A helical minibinder against cellular retinol-binding protein type II

Cellular retinol-binding protein type II is a small protein that carries retinol inside cells. The site studied here lay along one of its helices and the neighboring loops.

Target sequence: MPADFNGTWEMLSNDNFEDVMKALDIDFATRKIAVHLKQTKVIVQNGDKFETKTLSTFRNYEVNFVIGEEFDEQTKGLDNRTVKTLVKWDGDKLVCVQKGEKENRGWKQWIEGDLLHLEIHCQDKVCHQVFKKKN

Starting binder, 77 residues: EEEEEGEEELEELKAEMERLLARLARRNPSIARLGRAVFRELLLRASSAVEREKLRYFVAVIRELVRIAEREARRRQ

Predicted structure:
């Protein structure tokens, strides 16, 4: 297991989220409100099998995947698209490509101590989120 | 030092937000639901001056969104 993502992770920061939302064609009013949402991630990892939940007071989002196995992901309640999603290991980091309408869409996720880092990108925009492991 | 005034301001912000969200919902119910969710979260943490400032800022955001939405409605008449 290259890295251990198991746990509950509470958001500490969410840098440049509006730019990525704009690249995903999220409307102005939604963007101005959504940057204020605080998110919690719950991850269950068994080998290369991941069960993930992103929780907030507005909406919960679930996505499950197996490393190396491409699947159709429906981003309901986010940007409402269907993308072909593939997650792979790059050393101890997860690297995800989301193929669809938008160029360069994907994310990277990694651990540094008790911090979970998530970079979300679309086109030339990058959002960096940091979460702290819940005790 | 400012606790009684803070409590009174908080009730005023709640009342204003309810009126603003009702106006916003007339044009976009989904955005209003999102705004309400964020407001509830900020309200739960509004026990310190720092957290109350965040709440005041958010109310200003919603107020501006309502003004924009209503200006657009007038242009379409």
């Amino acid at each position: 297991m290259p890295a251990d993502f198991n746990g509950t992770w509470e958001m500490l920061s969410n840098d440049n989220f509006e730019d990525v939302m704009k690249a995903l064609d999220i409307d102005f009013a939604t963007r101005k409100i959504a940057v204020h949402l605080k998110q919690t991630k719950v991850i269950v990892q068994n080998g290369d099998k991941f069960e993930t939940k992103t929780l907030s007071t507005f909406r919960n989002y679930e996505v499950n995947f197996v490393i190396g196995e491409e699947f159709d992901e429906q981003t309901k309640g986010l940007d409402n698209r269907t993308v072909k999603t593939l997650v792979k290991w790059d050393g101890d980091k997860l690297v995800c490509v989301q193929k669809g309408e938008k160029e360069n869409r994907g994310w990277k996720q990694w651990i540094e101590g008790d911090l979970l880092h998530l970079e979300i990108h679309c086109q030339d925009k990058v959002c960096h989120q940091v979460f702290k492991k819940k005790n | 030092e400012e606790e009684e005034e803070g409590e009174e301001e908080l009730e005023e912000l709640k009342a204003e937000m309810e009126r603003l969200l009702a106006r916003l919902a007339r044009r976009n119910p989904s955005i209003a639901r999102l705004g309400r969710a964020v407001f509830r979260e900020l309200l739960l943490r509004a026990s310190s001056a720092v957290e109350r400032e965040k709440l005041r800022y958010f109310v200003a955001v919603i107020r501006e969104l309502v003004r924009i939405a209503e200006r657009e409605a007038r242009r379409r008449q």

The target offered a largely nonpolar surface formed by F28, A29, T30, I33, H36 and L37, bordered by K38 and a loop bearing T57, F58 and R59. The binder met it with its second and third helices. All structures and binding effects described here were predicted by computation, and none was measured. Each candidate was made from, and compared with, the current lead, initially the starting binder.

The first candidate carried F58T, in the binder's third helix, where the phenylalanine rested on target I33 and H36. The change was predicted to weaken binding greatly, and no reliable binding pose emerged. Threonine was probably too small to cover the same surface.

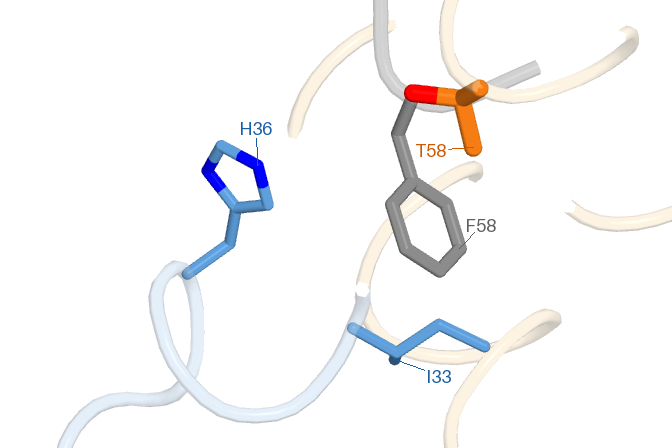
Binder change F58T beside target I33 and H36, with the old side chain gray, the new one orange and target residues blue. Throughout, dashed lines are the polar contacts of just the one model drawn; the discussion ignores those that don't recur across predictions.

F58R replaced the same ring on target I33 and H36 with arginine. The modelled interaction became much weaker, and the binder could not be placed with confidence. Length apparently did not compensate for putting a charge against a nonpolar patch.

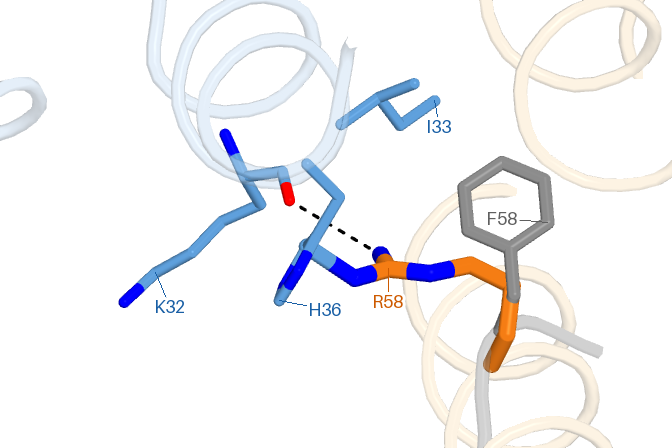
F58R with target K32, I33 and H36.

E41D/F58T combined the threonine with a shorter acid in the second helix, where binder E41 hydrogen-bonded to the backbone of target K38 and touched T57. This candidate was expected to be a far weaker binder. Its pose was uncertain, and losing the ring could alone have explained that.

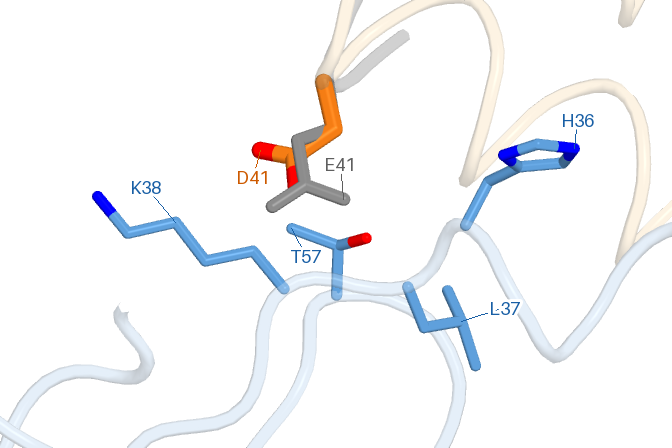
E41D with target H36, L37, K38 and T57.

V50A trimmed a third-helix valine that made no lasting contact with the target. Predicted binding was essentially unchanged, and the change was not kept. Alanine made no steady contact either, consistent with a position outside the interface.

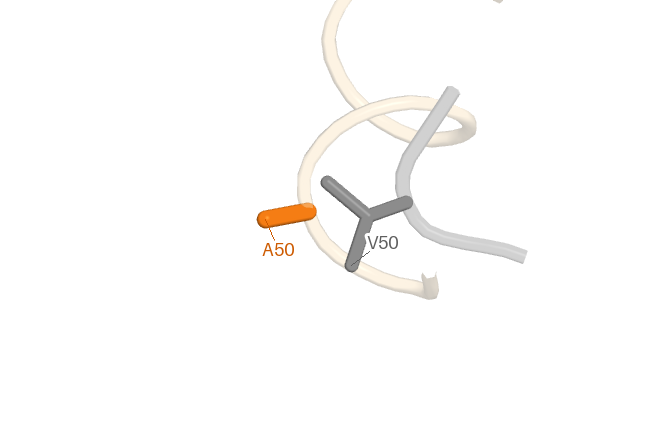
V50A, with no target residue near enough to be drawn.

F58L put leucine in place of the ring lying on target I33 and H36. Binding was predicted to weaken, though less severely than with threonine or arginine. No dependable pose was found, suggesting that nonpolar character only partly replaced a broad aromatic face.

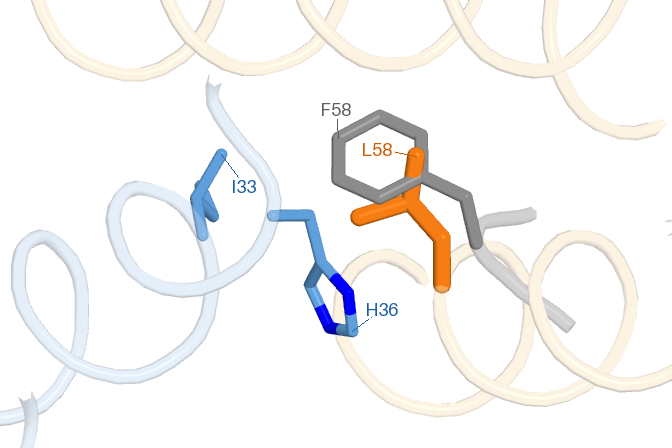
F58L with target I33 and H36.

R33I/V38K altered two second-helix residues: R33 grazed target F58, while V38 sat against target I33, H36 and L37. The modelled interaction weakened sharply, leaving no well-defined pose. Burying lysine in the valine's niche was a likely cause, although the changes were not tested separately.

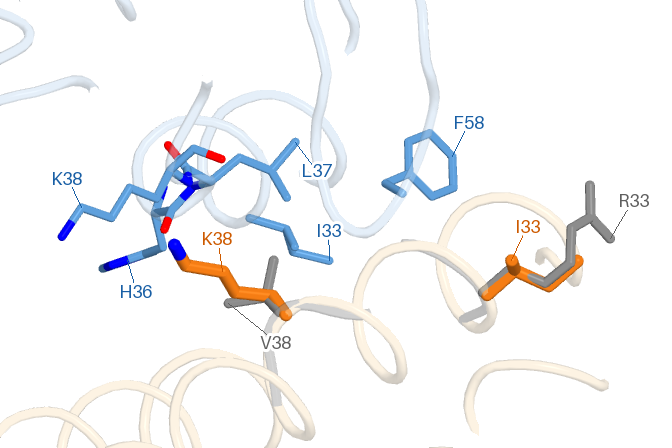
R33I/V38K overlaid on the current lead's pose, with target I33, H36, L37, K38 and F58.

In A37S/E41Q, the original alanine touched target T57 and F58 and hydrogen-bonded to T57 through its backbone, while the glutamate bonded to the backbone of target K38. The pair was predicted to strengthen binding, and this candidate became the current lead. Binder S37 added a hydrogen bond to the T57 backbone, and Q41 bonded to the backbone of both target H36 and K38. An amide can donate hydrogen bonds as well as accept them, which may have helped, but either change could have contributed.

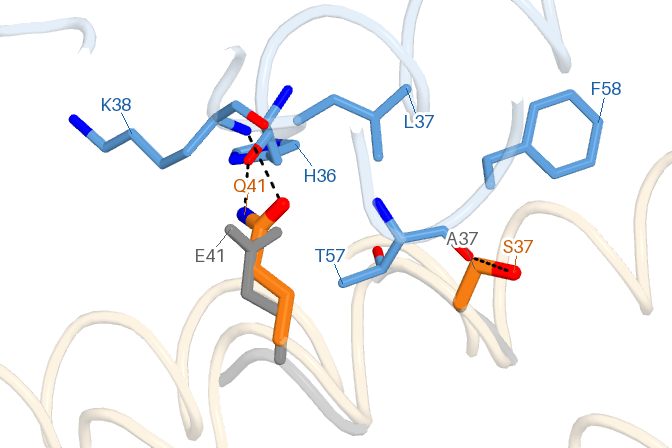
A37S/E41Q with target H36, L37, K38, T57 and F58.

G35A/Q41E enlarged a second-helix glycine that skimmed target I33 and replaced the glutamine bonded to target H36 and K38. A much weaker binder was expected. A35 still only skimmed the target, E41 retained just its packing on T57, and binder S37 lost the bond from its own backbone to T57. Loss of the amide was a plausible cause, though the added methyl group might also have mattered.

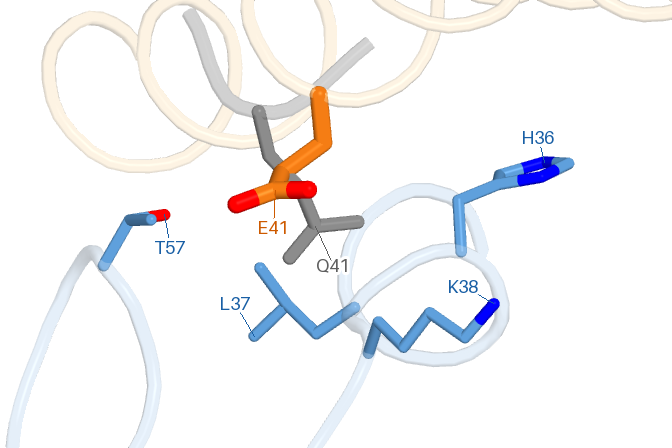
Q41E with target H36, L37, K38 and T57.

V38S exchanged the valine nestled among target I33, H36 and L37 for serine. Predicted binding fell steeply, and no convincing pose remained. A small hydroxyl side chain probably left this nonpolar niche unfilled.

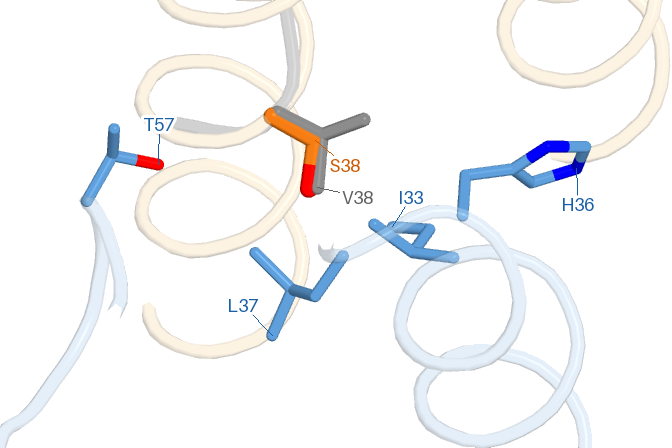
V38S overlaid on the current lead's pose, with target I33, H36, L37 and T57.

S37Q/F58V changed the serine bonded to target T57 and the ring covering target I33 and H36. The modelled interaction grew far weaker, with no trustworthy placement of the binder. Removing the ring may have been enough, so the effect of glutamine remained unknown.

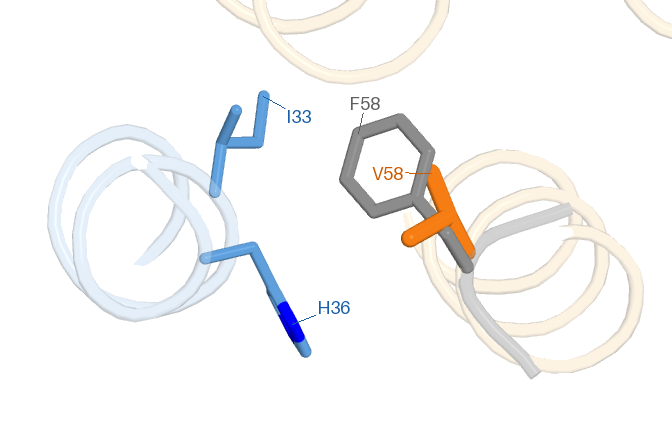
F58V overlaid on the current lead's pose, with target I33 and H36.

R33E reversed the charge of a binder arginine that now lay near the positively charged target R59. It was predicted to strengthen binding and was carried forward. E33 only brushed target F58, while binder R40 gained a hydrogen bond to the target T57 backbone and binder I68 lost contact with target F28. No salt bridge appeared, so relief of charge repulsion was a likely explanation.

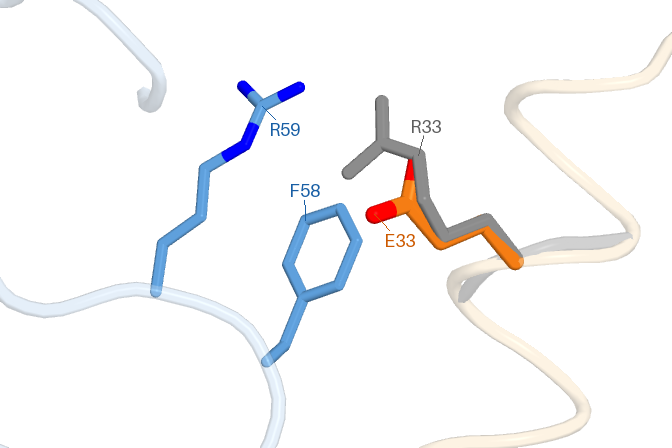
R33E with target F58 and R59.

F58K/L65K placed two lysines in the third helix, where F58 covered target I33 and H36 and L65 lay against target F28, A29 and I33. The candidate was expected to bind far more weakly, and its pose was unresolved. Both charges presumably faced a surface that could not repay the cost of shedding their water.

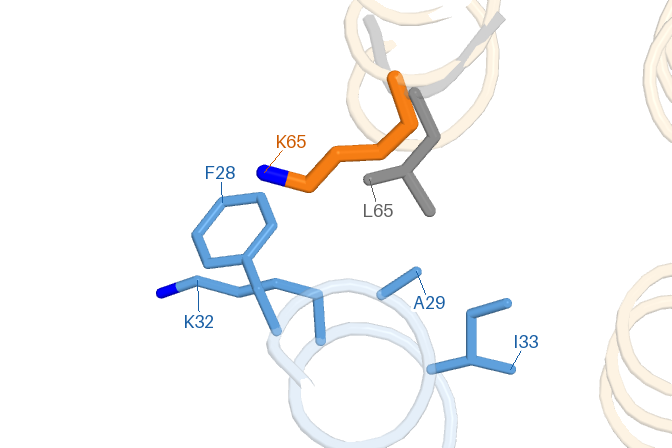
L65K overlaid on the current lead's pose, with target F28, A29, K32 and I33.

S37A/V61L removed the hydroxyl bonded to the target T57 backbone and lengthened a third-helix valine that scarcely reached target K32 and H36. The modelled interaction got stronger, making this the current lead. L61 packed against K32, A37 kept its backbone bond to T57, and binder E33 formed a salt bridge with target R59. These gains apparently outweighed losing the hydroxyl's bond and the contacts of binder R40 with T57 and I31 with T30, but neither change could be credited alone.

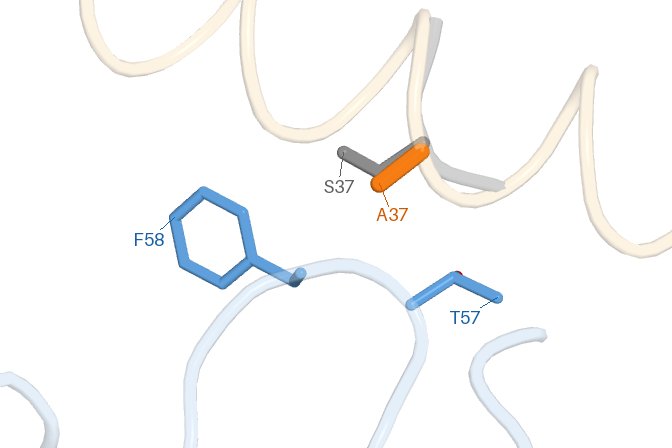
S37A with target T57 and F58.

E33R/Q41E restored two starting residues, replacing the glutamate paired with target R59 and the glutamine bonded to target H36 and K38. Binding was predicted to weaken greatly. Binder R33 again faced a like charge, and E41 merely touched T57, so both changes probably contributed.

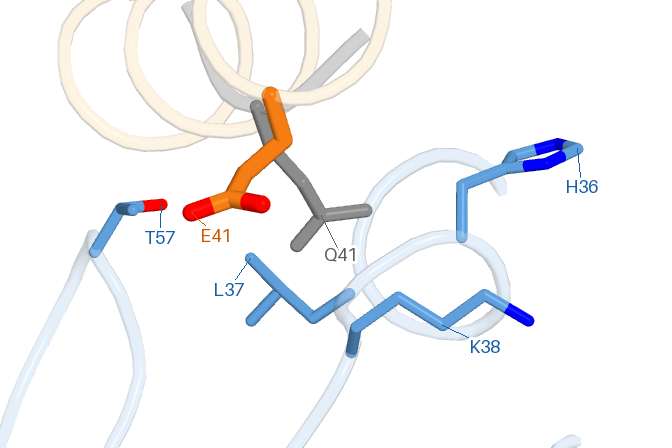
Q41E with target H36, L37, K38 and T57.

L65Y put an aromatic ring where leucine contacted target F28, A29 and I33. The result was a far weaker modelled interaction. Tyrosine kept F28 and A29 but missed I33, while binder V38 also lost I33 and L61 lost target K32. The bulkier side chain seemed to disturb the seating of both helices.

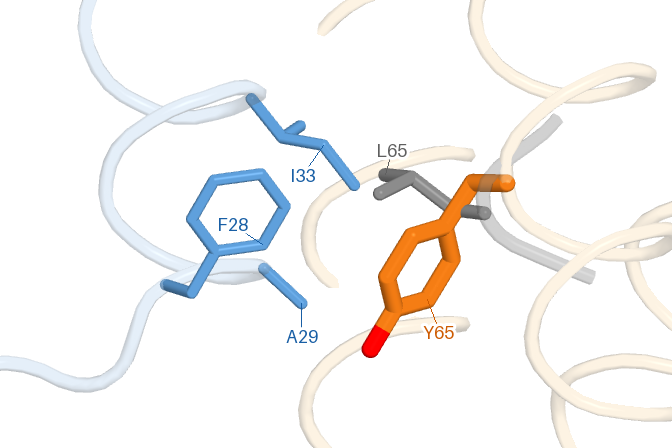
L65Y with target F28, A29 and I33.

Q41Y replaced the glutamine that bonded to the target backbone and lay against L37, K38 and T57. This candidate was expected to be a much weaker binder. Tyrosine touched only K38 and made neither hydrogen bond, suggesting that bulk could not stand in for a well-placed amide.

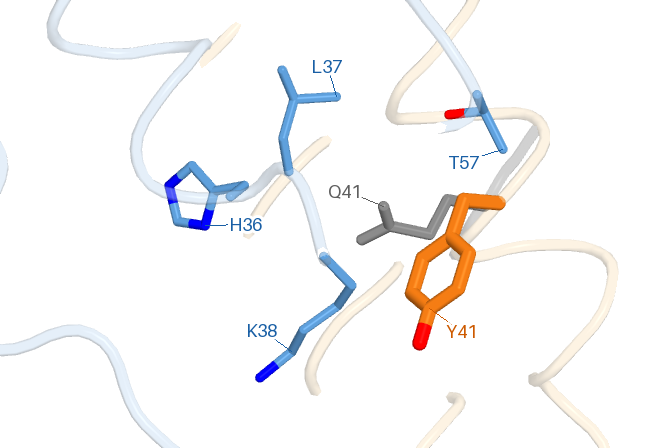
Q41Y with target H36, L37, K38 and T57.

L34I moved the branch point of a second-helix side chain that contacted target T30, I33, A34 and F58. The change was predicted to weaken binding sharply. Isoleucine gained target L37 but lost T30 and A34, and the salt bridge to R59 disappeared. Since the two residues are isomers, shape was the likely issue.

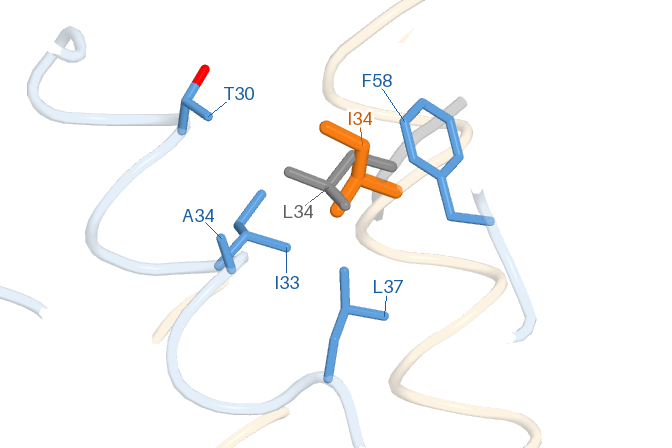
L34I with target T30, I33, A34, L37 and F58.

Q41E/L44A altered the glutamine bonded to target H36 and K38, along with a second-helix leucine that had no steady target contact. The modelled interaction became much weaker. E41 bonded to target T57 and the K38 backbone but not to H36, and binder R45 no longer packed against K38. The missing amide was again suspect, although L44 might have supported the binder's fold.

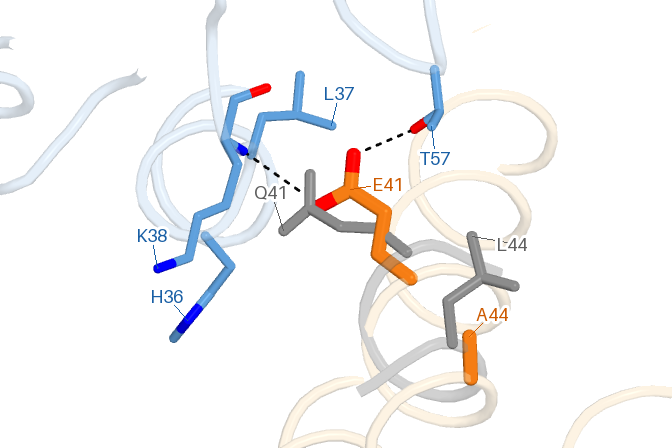
Q41E/L44A with target H36, L37, K38 and T57.

A37T/Q41E paired the same glutamine replacement with a branched residue where alanine met target T57 and F58. Much weaker binding was predicted. T37 kept the packing but lost the backbone hydrogen bond, E41 bonded only to T57, and the salt bridge to target R59 was gone. Crowding at the loop may have compounded the loss of the amide.

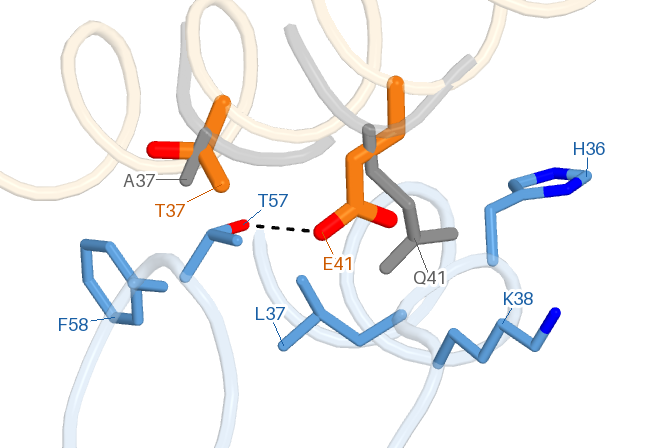
A37T/Q41E with target H36, L37, K38, T57 and F58.

The best design overall was the one produced by S37A/V61L. It differed from the start by R33E/E41Q/V61L, had a confidently modelled interface and was expected to be a far stronger binder.

Final binder: EEEEEGEEELEELKAEMERLLARLARRNPSIAELGRAVFRQLLLRASSAVEREKLRYFVALIRELVRIAEREARRRQ

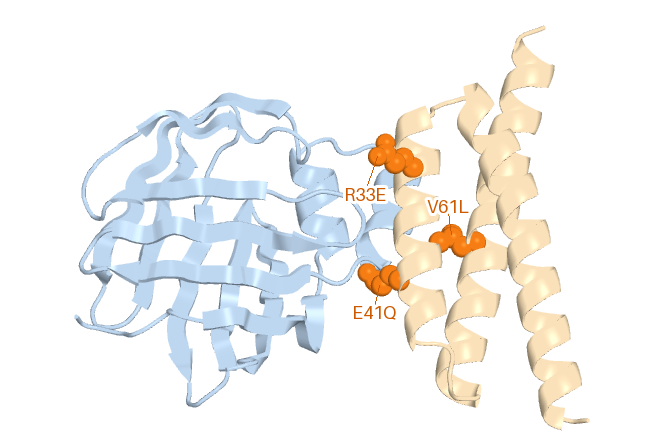
The final complex, with the target pale blue, the binder pale orange and side chains that differ from the start as orange spheres.

The predictions favored a closely fitted nonpolar core around target I33, built from binder L34, V38, F58 and L65, with I62 alongside. Phenylalanine outperformed every replacement tried at binder position 58. Candidates with polar or charged residues in this core fared poorly, as did those with the altered shapes of isoleucine at 34 or tyrosine at 65.

Around that core, the predictions favored glutamine at binder position 41 to hydrogen-bond with the backbone of target H36 and K38, and glutamate at 33 to face target R59. They also favored a small residue at 37 against target T57 and leucine at 61 against target K32, though these were tested only in combinations. The choices they argued against were a positive charge at binder position 33 and tyrosine or, on the evidence of paired changes, glutamate at 41.